# Shaping an antibody against D-ribose pyranase

Our target is D-ribose pyranase from Pediococcus pentosaceus: MKKTKMINSDMSRVIAQMGHFDKLSIGDAGMPVPMGIEKIDLAVDNGIPSFMQVLTNVLEELEVQRIYLAEEIKTENPKMLENIKALMPETPITFMPHSDMKQDLNNCHAFVRTGEMTPYSNIILESGVVF

Our starting binder is an antibody Fv: VH: EVQLVQSGAEVKKPGESLKISCKGSGYSFRSKGMAWVRQMPGKGLEWMGMINIYDSDARYSPSFQGQVTISADKSITTAYLQWSSLKASDTAMYYCAREEMDKGKLKSYWGQGTLVTVSS VL: DIVMTQTPLSSPVTLGQPASISCRSSQSLVSINGNNRLSWLQQRPGQPPRLLIYKASNRASGVPDRFSGSGAGTDFTLKISRVEAEDVGVYYCMQTFQEHPTFGGGTKVEIK

Predicted starting complex, target first:
């Protein structure tokens, strides 16, 4: 058994393969996933697992230098934005239109699907320097 | 085997432009980032910026933002550091660097350095 | 910017004796995953720098075990258990907590 808190084998494998500037996405249950990227589907039921549960777990293993969020989160889900900022207070945020974010999923190593039901609960994590 | 080979020393006058290069060699580059580090004569190290050589996304330290341009040509695995108008205070040794995992441990790779001398 | 302060500026040492270099950051370098984002570099005379220690205590590939790093938060130490002639040079701490790293001022290790 792996000795870290992350026990999901697909997430562990993907994170182990990531280098500097590589991207991983985590999103809500309704996020459309492009053909050709790996989808790691953790959704069990509405809200299970939550977006914040999965994000917290990933951050135990991934060094993150920048995150990307949809502009729409600011008005449509300000509570989730607040929660993300509280978890990652030192991490720069780049906002983009949700439509652009959907296209940028094609540049991610994987998309981790959660059971999150609140709108615009999607994040792209950019891996930082291991130095 | 990964190597970083930098362009040769430069002697310039204030106001001239300059572009120096750092070429990676070796077929197994997994790391995308290439950094530039300045060392002024007799001084310590200063991190200038870094570039993702595959999409040309450059990031700068605040004190270097707007002072230099970092660029890349992914087809030849080369990063560049460029000045539009050199100053005498740009006299320094310039290193490029990158990192790679080597048998589960991190290893840094550094170019040999490019000495830039700017004087009247 | 995170300010990195090294002491001493110069550390003359007798061959075979230990050396200890201190580095202090202006803020905590602990990332969300609990890692201390602090590295140590060595620059021998006339050579480019090389990585010795990353994440405060991990030795880089090819670095002898006489080099060890310790500390957490804002206070970090590099130790050389038995200084050899090849260890002469300048040692820098570097934070990688922010997107743009910053270095300490350097500590010169020399044989007395």
């Amino acid at each position: 058994m792996k000795k870290t808190k992350m026990i999901n084998s697909d997430m562990s494998r993907v994170i182990a393969q990531m280098g500097h500037f590589d991207k991983l996405s985590i999103g809500d249950a309704g996020m459309p996933v492009p053909m050709g990227i790996e989808k790691i589907d953790l959704a069990v039921d509405n809200g299970i697992p939550s977006f914040m549960q999965v994000l917290t777990n990933v951050l135990e293993e991934l060094e993150v230098q920048r995150i990307y969020l949809a502009e729409e989160i600011k008005t449509e889900n300000p509570k989730m934005l607040e929660n993300i900022k509280a978890l990652m207070p030192e991490t720069p945020i780049t906002f983009m239109p949700h439509s652009d974010m959907k296209q940028d999923l094609n540049n991610c190593h994987a998309f981790v699907r959660t059971g999150e039901m609140t709108p615009y609960s999607n994040i792209i994590l950019e891996s930082g320097v291991v130095f | 085997e990964v190597q970083l080979v930098q362009s040769g020393a430069e002697v310039k006058k204030p106001g001239e432009s300059l572009k120096i290069s750092c070429k990676g060699s070796g077929y197994s580059f997994r790391s995308k980032g290439m950094a530039w580090v300045r060392q002024m004569p007799g001084k310590g190290l200063e991190w200038m910026g870094m570039i993702n050589i595959y999409d040309s996304d450059a990031r700068y330290s605040p004190s270097f933002q707007g002072q230099v341009t970092i660029s890349a040509d992914k087809s030849i695995t080369t990063a560049y550091l460029q000045w539009s108008s050199l100053k005498a205070s740009d006299t320094a040794m310039y290193y490029c660097a990158r990192e790679e995992m080597d048998k589960g441990k991190l290893k840094s790779y550094w170019g040999q350095g490019t000495l830039v001398t700017v004087s009247s | 910017d995170i300010v990195m302060t090294q002491t001493p500026l110069s550390s003359p040492v007798t061959l075979g004796q230990p050396a200890s270099i201190s580095c202090r950051s202006s803020q905590s370098l602990v990332s969300i995953n609990g890692n201390n984002r602090l590295s140590w570099l060595q620059q021998r005379p006339g050579q480019p720098p090389r990585l010795l220690i990353y994440k405060a205590s991990n030795r880089a590939s090819g670095v002898p075990d006489r080099f060890s790093g310790s500390g957490a938060g804002t206070d970090f130490t590099l130790k050389i258990s038995r200084v050899e002639a090849e260890d002469v040079g300048v040692y820098y701490c570097m934070q990688t907590f922010q997107e743009h790293p910053t270095f300490g001022g350097g500590t010169k290790v020399e044989i007395k």

Let's get to know the site. Binder residues carry H: or L: for the heavy or light chain, target residues have no prefix, and numbering is sequential along each chain.

The target sequence ends in a hydrophobic tail, Val129, Val130 and Phe131, which both antibody chains hold. The heavy chain also meets His20, Phe21, Asp22 and the charged pair Arg66 and Glu126, while the first light-chain loop gathers around acidic Glu63.

Each candidate is an edit of the best design so far, which we call the incumbent. All structures and all shifts in binding come from computation, and none has been checked by experiment.

## The tail and the acidic surface

We begin with H:L106V, in CDR-H3, which gives a better predicted binder. Leucine rests against Val130 and Phe131, and so does valine. Around it, H:Lys32 gains a backbone hydrogen bond with His20, and L:Arg37 replaces L:Ser39 in bonding to the Phe131 backbone. The tail may be settling more comfortably, though the direct contacts don't explain the gain. This becomes the incumbent.

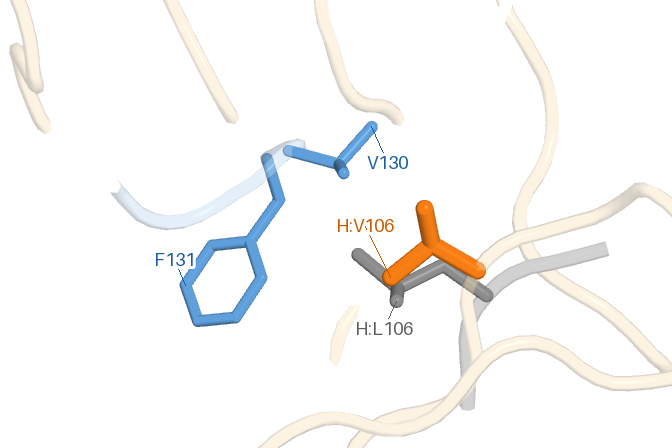
H:L106V beside Val130 and Phe131, with the old side chain gray, the new one orange and target residues blue, as in every close-up. Here and below, any dashes link polar atoms that lie close in one sampled model; the description keeps to bonds found in a majority of the models.

L:F97R, in CDR-L3, is computed to be neutral. The phenyl ring lies against Glu90, and arginine turns that contact into a salt bridge. The charge pair may only just repay the cost of drawing both groups out of water. We keep phenylalanine.

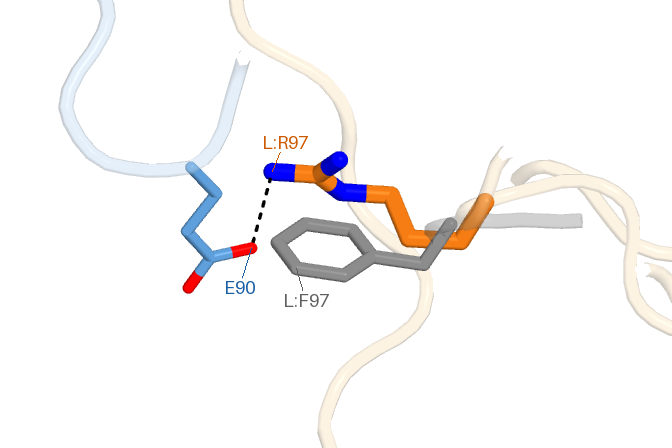
L:F97R next to the target's Glu90.

In CDR-L1, L:N33M leaves predicted binding about where it is. Asparagine touches Glu60 and hydrogen-bonds to Glu63, whereas methionine lies along the stretch from Glu60 to Glu63. Broader contact seems to balance the lost bond, and asparagine stays.

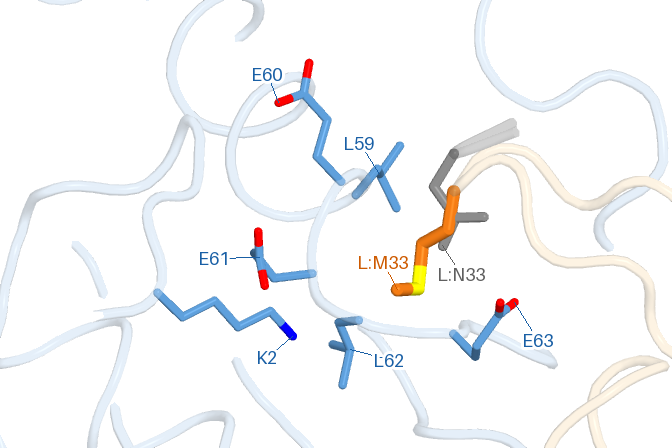
L:N33M with Lys2 and the stretch from Leu59 to Glu63.

The framework edit L:Y54L yields a comparable predicted binder, so we set it aside. Tyrosine and leucine both press against Val130 and Phe131, suggesting that an aliphatic surface serves here about as well as a ring.

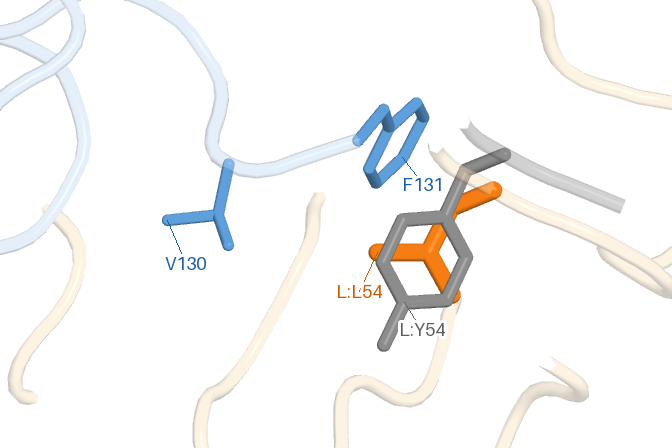
L:Y54L alongside Val130 and Phe131.

What about L:S39M, in CDR-L1? It is computed to be neutral. Serine only grazes Phe131, while methionine reaches both Val130 and Phe131. But H:Val106 loses those same contacts, so one hydrophobic group may simply displace another. The incumbent stands.

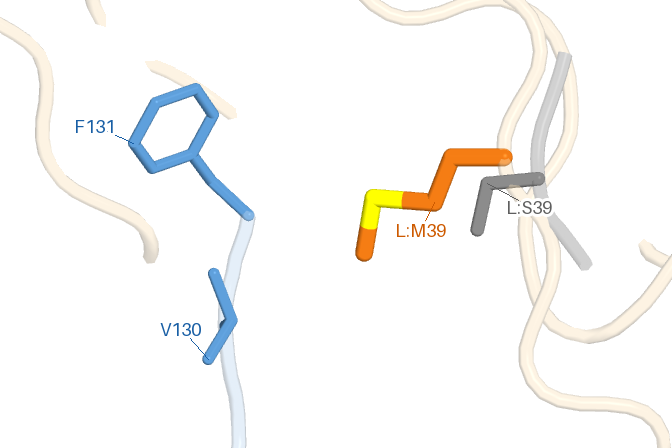
L:S39M with the tail residues Val130 and Phe131.

Back in CDR-H3, H:V106F makes no appreciable computed difference, and we retain valine. The ring keeps the contact with Val130 and trades Phe131 for Val129, while L:Arg37 loses its bond to the Val129 backbone. Notice that a large ring matches valine, so small size alone cannot explain valine's advantage over leucine.

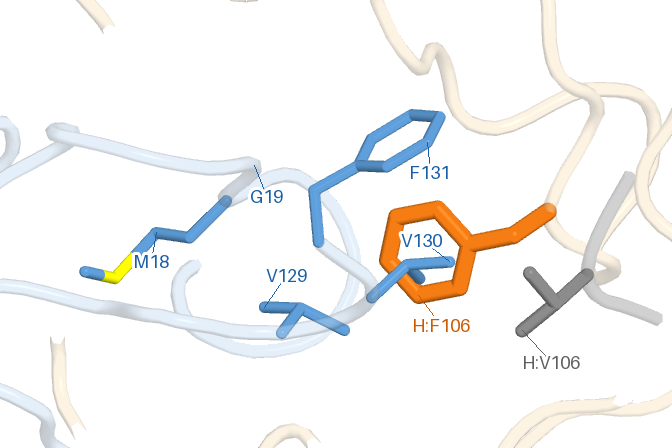
H:V106F amid Met18, Gly19 and the tail from Val129 to Phe131.

## From Ile15 to Phe21

The candidate with H:M50L, in CDR-H2, is neither a better nor a poorer predicted binder. Either side chain sits against His20 and Phe21, as we might expect from a conservative hydrophobic exchange. Methionine remains.

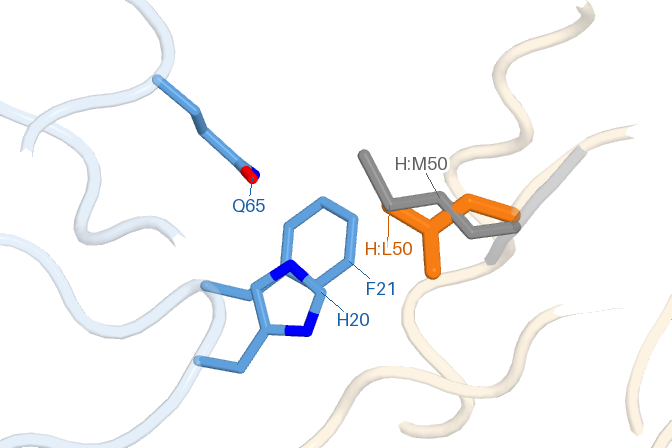
H:M50L near His20, Phe21 and Gln65.

H:M101K, in CDR-H3, is computed to be favorable. Methionine leans on Val130; lysine instead hydrogen-bonds to the backbone of Ile15 and Met18, where a helix gives way to a loop. Carbonyl oxygens at the end of a helix often lack partners, which plausibly suits a long, positively charged donor. L:Asn33 also gains a bond to the Leu59 backbone. We carry the lysine forward with H:Val106.

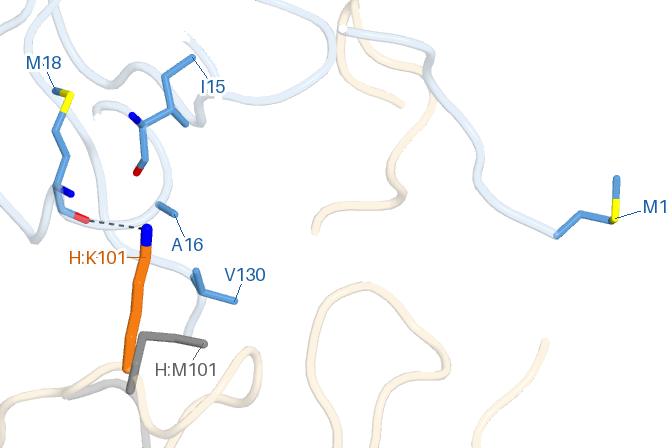
H:M101K with Met1, Ile15, Ala16, Met18 and Val130.

## CDR-L3 and CDR-H3

With L:F97Y, predicted binding holds level. Both rings contact Glu90, and the added hydroxyl finds no evident partner. Phenylalanine stays, although this position appears tolerant, since arginine does about as well too.

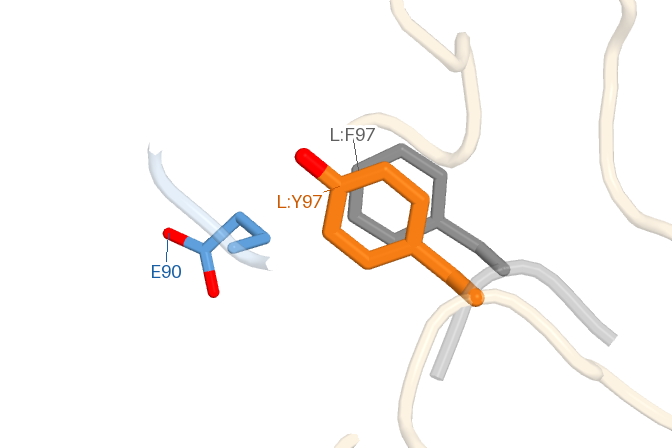
L:F97Y beside Glu90.

Further along CDR-L3, L:P101F is computed to be neutral. Proline has no consistent contact with the target, and phenylalanine reaches Val129 and Phe131. Meanwhile, H:Glu99 loses its close fit against Val130 and Phe131, which may cancel the benefit. We stay with proline.

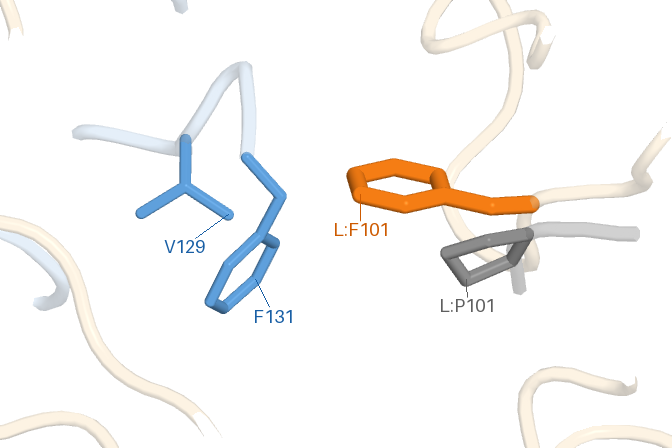
L:P101F with Val129 and Phe131.

Now take H:E99Y, in CDR-H3: an equally good predicted binder, more or less. Glutamate runs along the whole tail and hydrogen-bonds to the backbone of Val130 and Phe131. Tyrosine touches only Phe131, and H:Lys101 loses its backbone bonds as well. The contacts don't explain why this costs so little. The incumbent keeps glutamate.

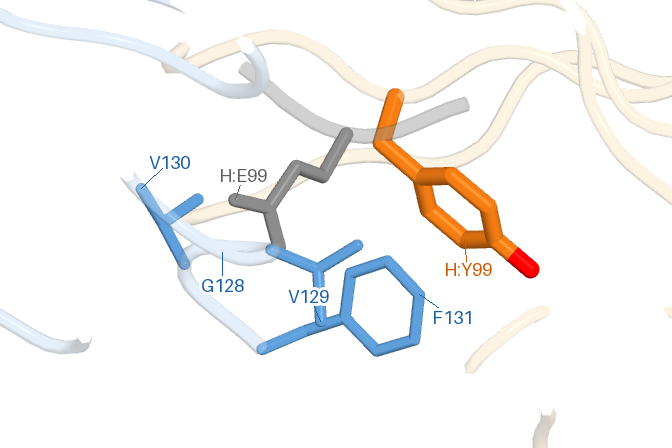
H:E99Y along Gly128, Val129, Val130 and Phe131.

## CDR-L1, CDR-H1 and CDR-H2

L:N35D, in CDR-L1, comes out neutral in the prediction. Asparagine hydrogen-bonds to Glu63. Aspartate forms a salt bridge with Lys2 but also puts a negative charge near Glu63, so attraction and repulsion may offset each other. We leave this edit behind.

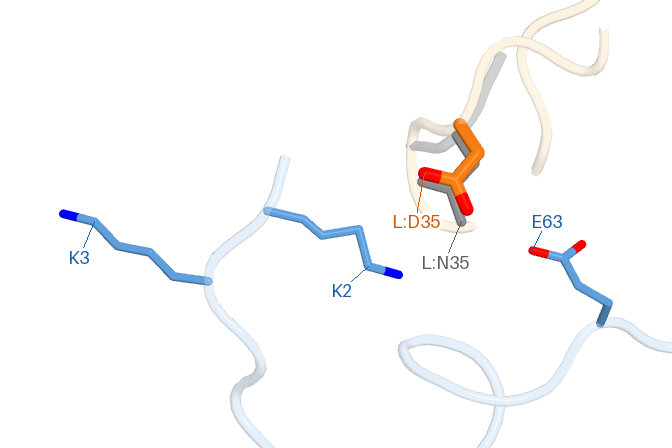
L:N35D among Lys2, Lys3 and Glu63.

H:G33W, in CDR-H1, is computed to be strongly unfavorable. Glycine just brushes His20 and Phe21, and with tryptophan the complex cannot be modelled reliably, so we have no new contacts to trust. Perhaps there is no room for an indole, or the loop needs glycine's backbone freedom. Glycine stays.

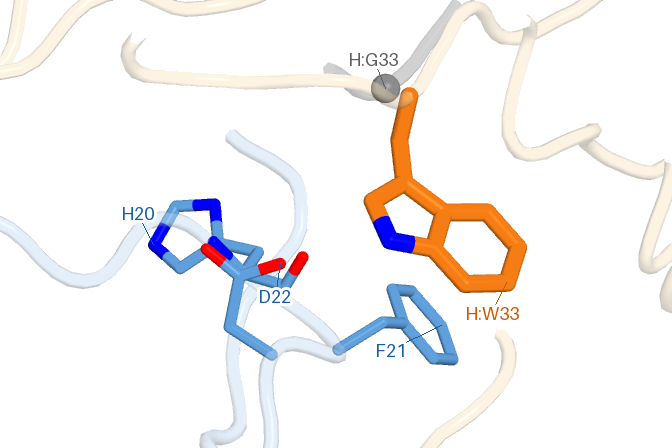
H:G33W near His20, Phe21 and Asp22, with the old binder superimposed on the new pose.

In CDR-H2, H:R59Q makes a far poorer predicted binder, and we discard it. Arginine forms a salt bridge with Glu126, despite lying near Arg66. The glutamine candidate has no dependable placement on the target, so we can only infer the cause. In the starting design, acidic H:Asp57 and L:Glu99 both sit near Glu126, and removing the positive charge may leave their repulsion unbalanced.

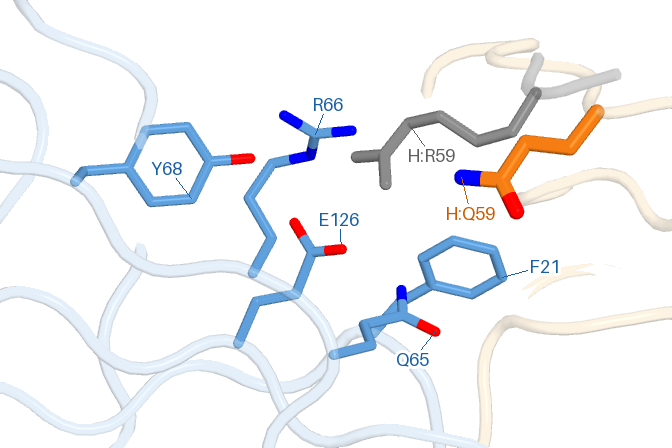
H:R59Q with Phe21, Gln65, Arg66, Tyr68 and Glu126.

## Around the tail and Glu63

Returning to CDR-H3, H:E99V is probably a poorer predicted binder. Valine keeps contact with Phe131 but gives up glutamate's backbone bonds and its reach along the tail. Tyrosine loses those too without an apparent penalty, so the bonds cannot be the whole story. A large ring may compensate in a way that valine cannot. We hold on to glutamate.

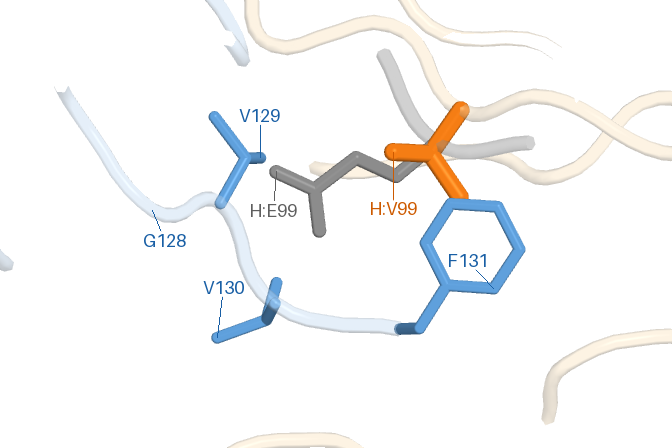
H:E99V beside the stretch from Gly128 to Phe131.

In the same loop, H:S108G is computed to be neutral. Serine touches Phe131, and glycine scarcely reaches it. H:Trp47 picks up contact with Phe131, so serine's contribution seems either small or replaceable. The incumbent is unchanged.

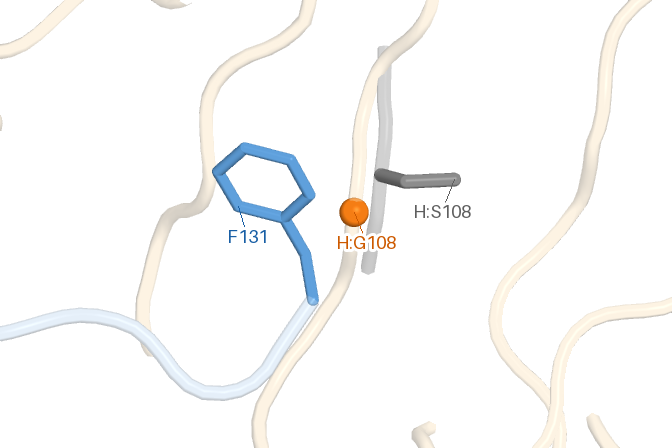
H:S108G next to Phe131.

L:K55Y, in CDR-L2, produces a better predicted binder. Both side chains lie against Glu63 and Val130, but tyrosine replaces lysine's salt bridge to Glu63 with a hydrogen bond. Why might that help? Glu63 has had another positive partner from the start, L:Arg37, and a ring tipped with a hydroxyl may better suit this boundary between hydrophobic and acidic surfaces. Tyrosine joins the incumbent.

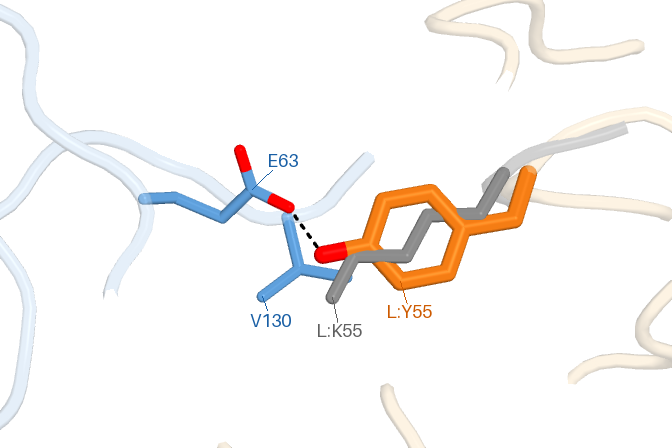
L:K55Y with Glu63 and Val130.

H:A35W, in CDR-H1, is computed to be favorable. Alanine makes no lasting contact with the target, whereas tryptophan reaches Val129 and Phe131, and L:Ser39 regains its bond to the Phe131 backbone. No other contact is lost, which suggests that the indole fills vacant space. We adopt it.

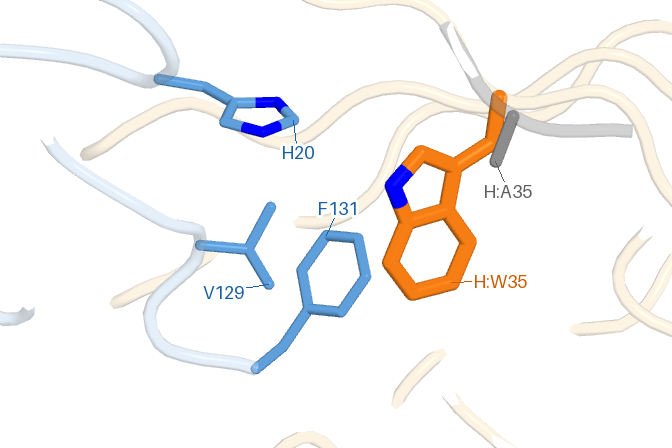
H:A35W with His20, Val129 and Phe131.

## The whole interface

The best design combines H:L106V, H:M101K, L:K55Y and H:A35W. It is a far better predicted binder than the starting antibody, and its interface is modelled with confidence.

Here is its sequence: VH: EVQLVQSGAEVKKPGESLKISCKGSGYSFRSKGMWWVRQMPGKGLEWMGMINIYDSDARYSPSFQGQVTISADKSITTAYLQWSSLKASDTAMYYCAREEKDKGKVKSYWGQGTLVTVSS VL: DIVMTQTPLSSPVTLGQPASISCRSSQSLVSINGNNRLSWLQQRPGQPPRLLIYYASNRASGVPDRFSGSGAGTDFTLKISRVEAEDVGVYYCMQTFQEHPTFGGGTKVEIK

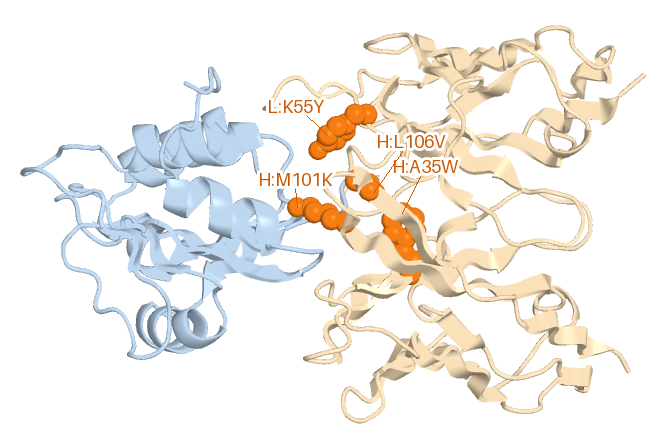
The final complex, with the target pale blue, the binder pale orange and the side chains that differ from the start as orange spheres.

So what does this target want? At the tail, the predictions favor a hydrophobic enclosure, with tryptophan at H:35 and valine or phenylalanine over leucine at H:106. L:Leu51, L:Tyr54 and L:Met94 add to the lining, while H:Glu99, L:Arg37, L:Ser39 and L:Thr96 bond to the tail's backbone.

Around that core, they favor well-placed polar groups: lysine at H:101 for the backbone near Met18, arginine at H:59 for Glu126, and tyrosine at L:55 between Val130 and Glu63. That glutamate is also held by L:Asn33, L:Asn35 and L:Arg37.

They argue against tryptophan in place of H:Gly33, against trading H:Arg59 for neutral glutamine, and probably against valine at H:99. A new salt bridge alone promises no predicted gain, and added bulk appears most useful where it reaches the target without costing its neighbors their contacts.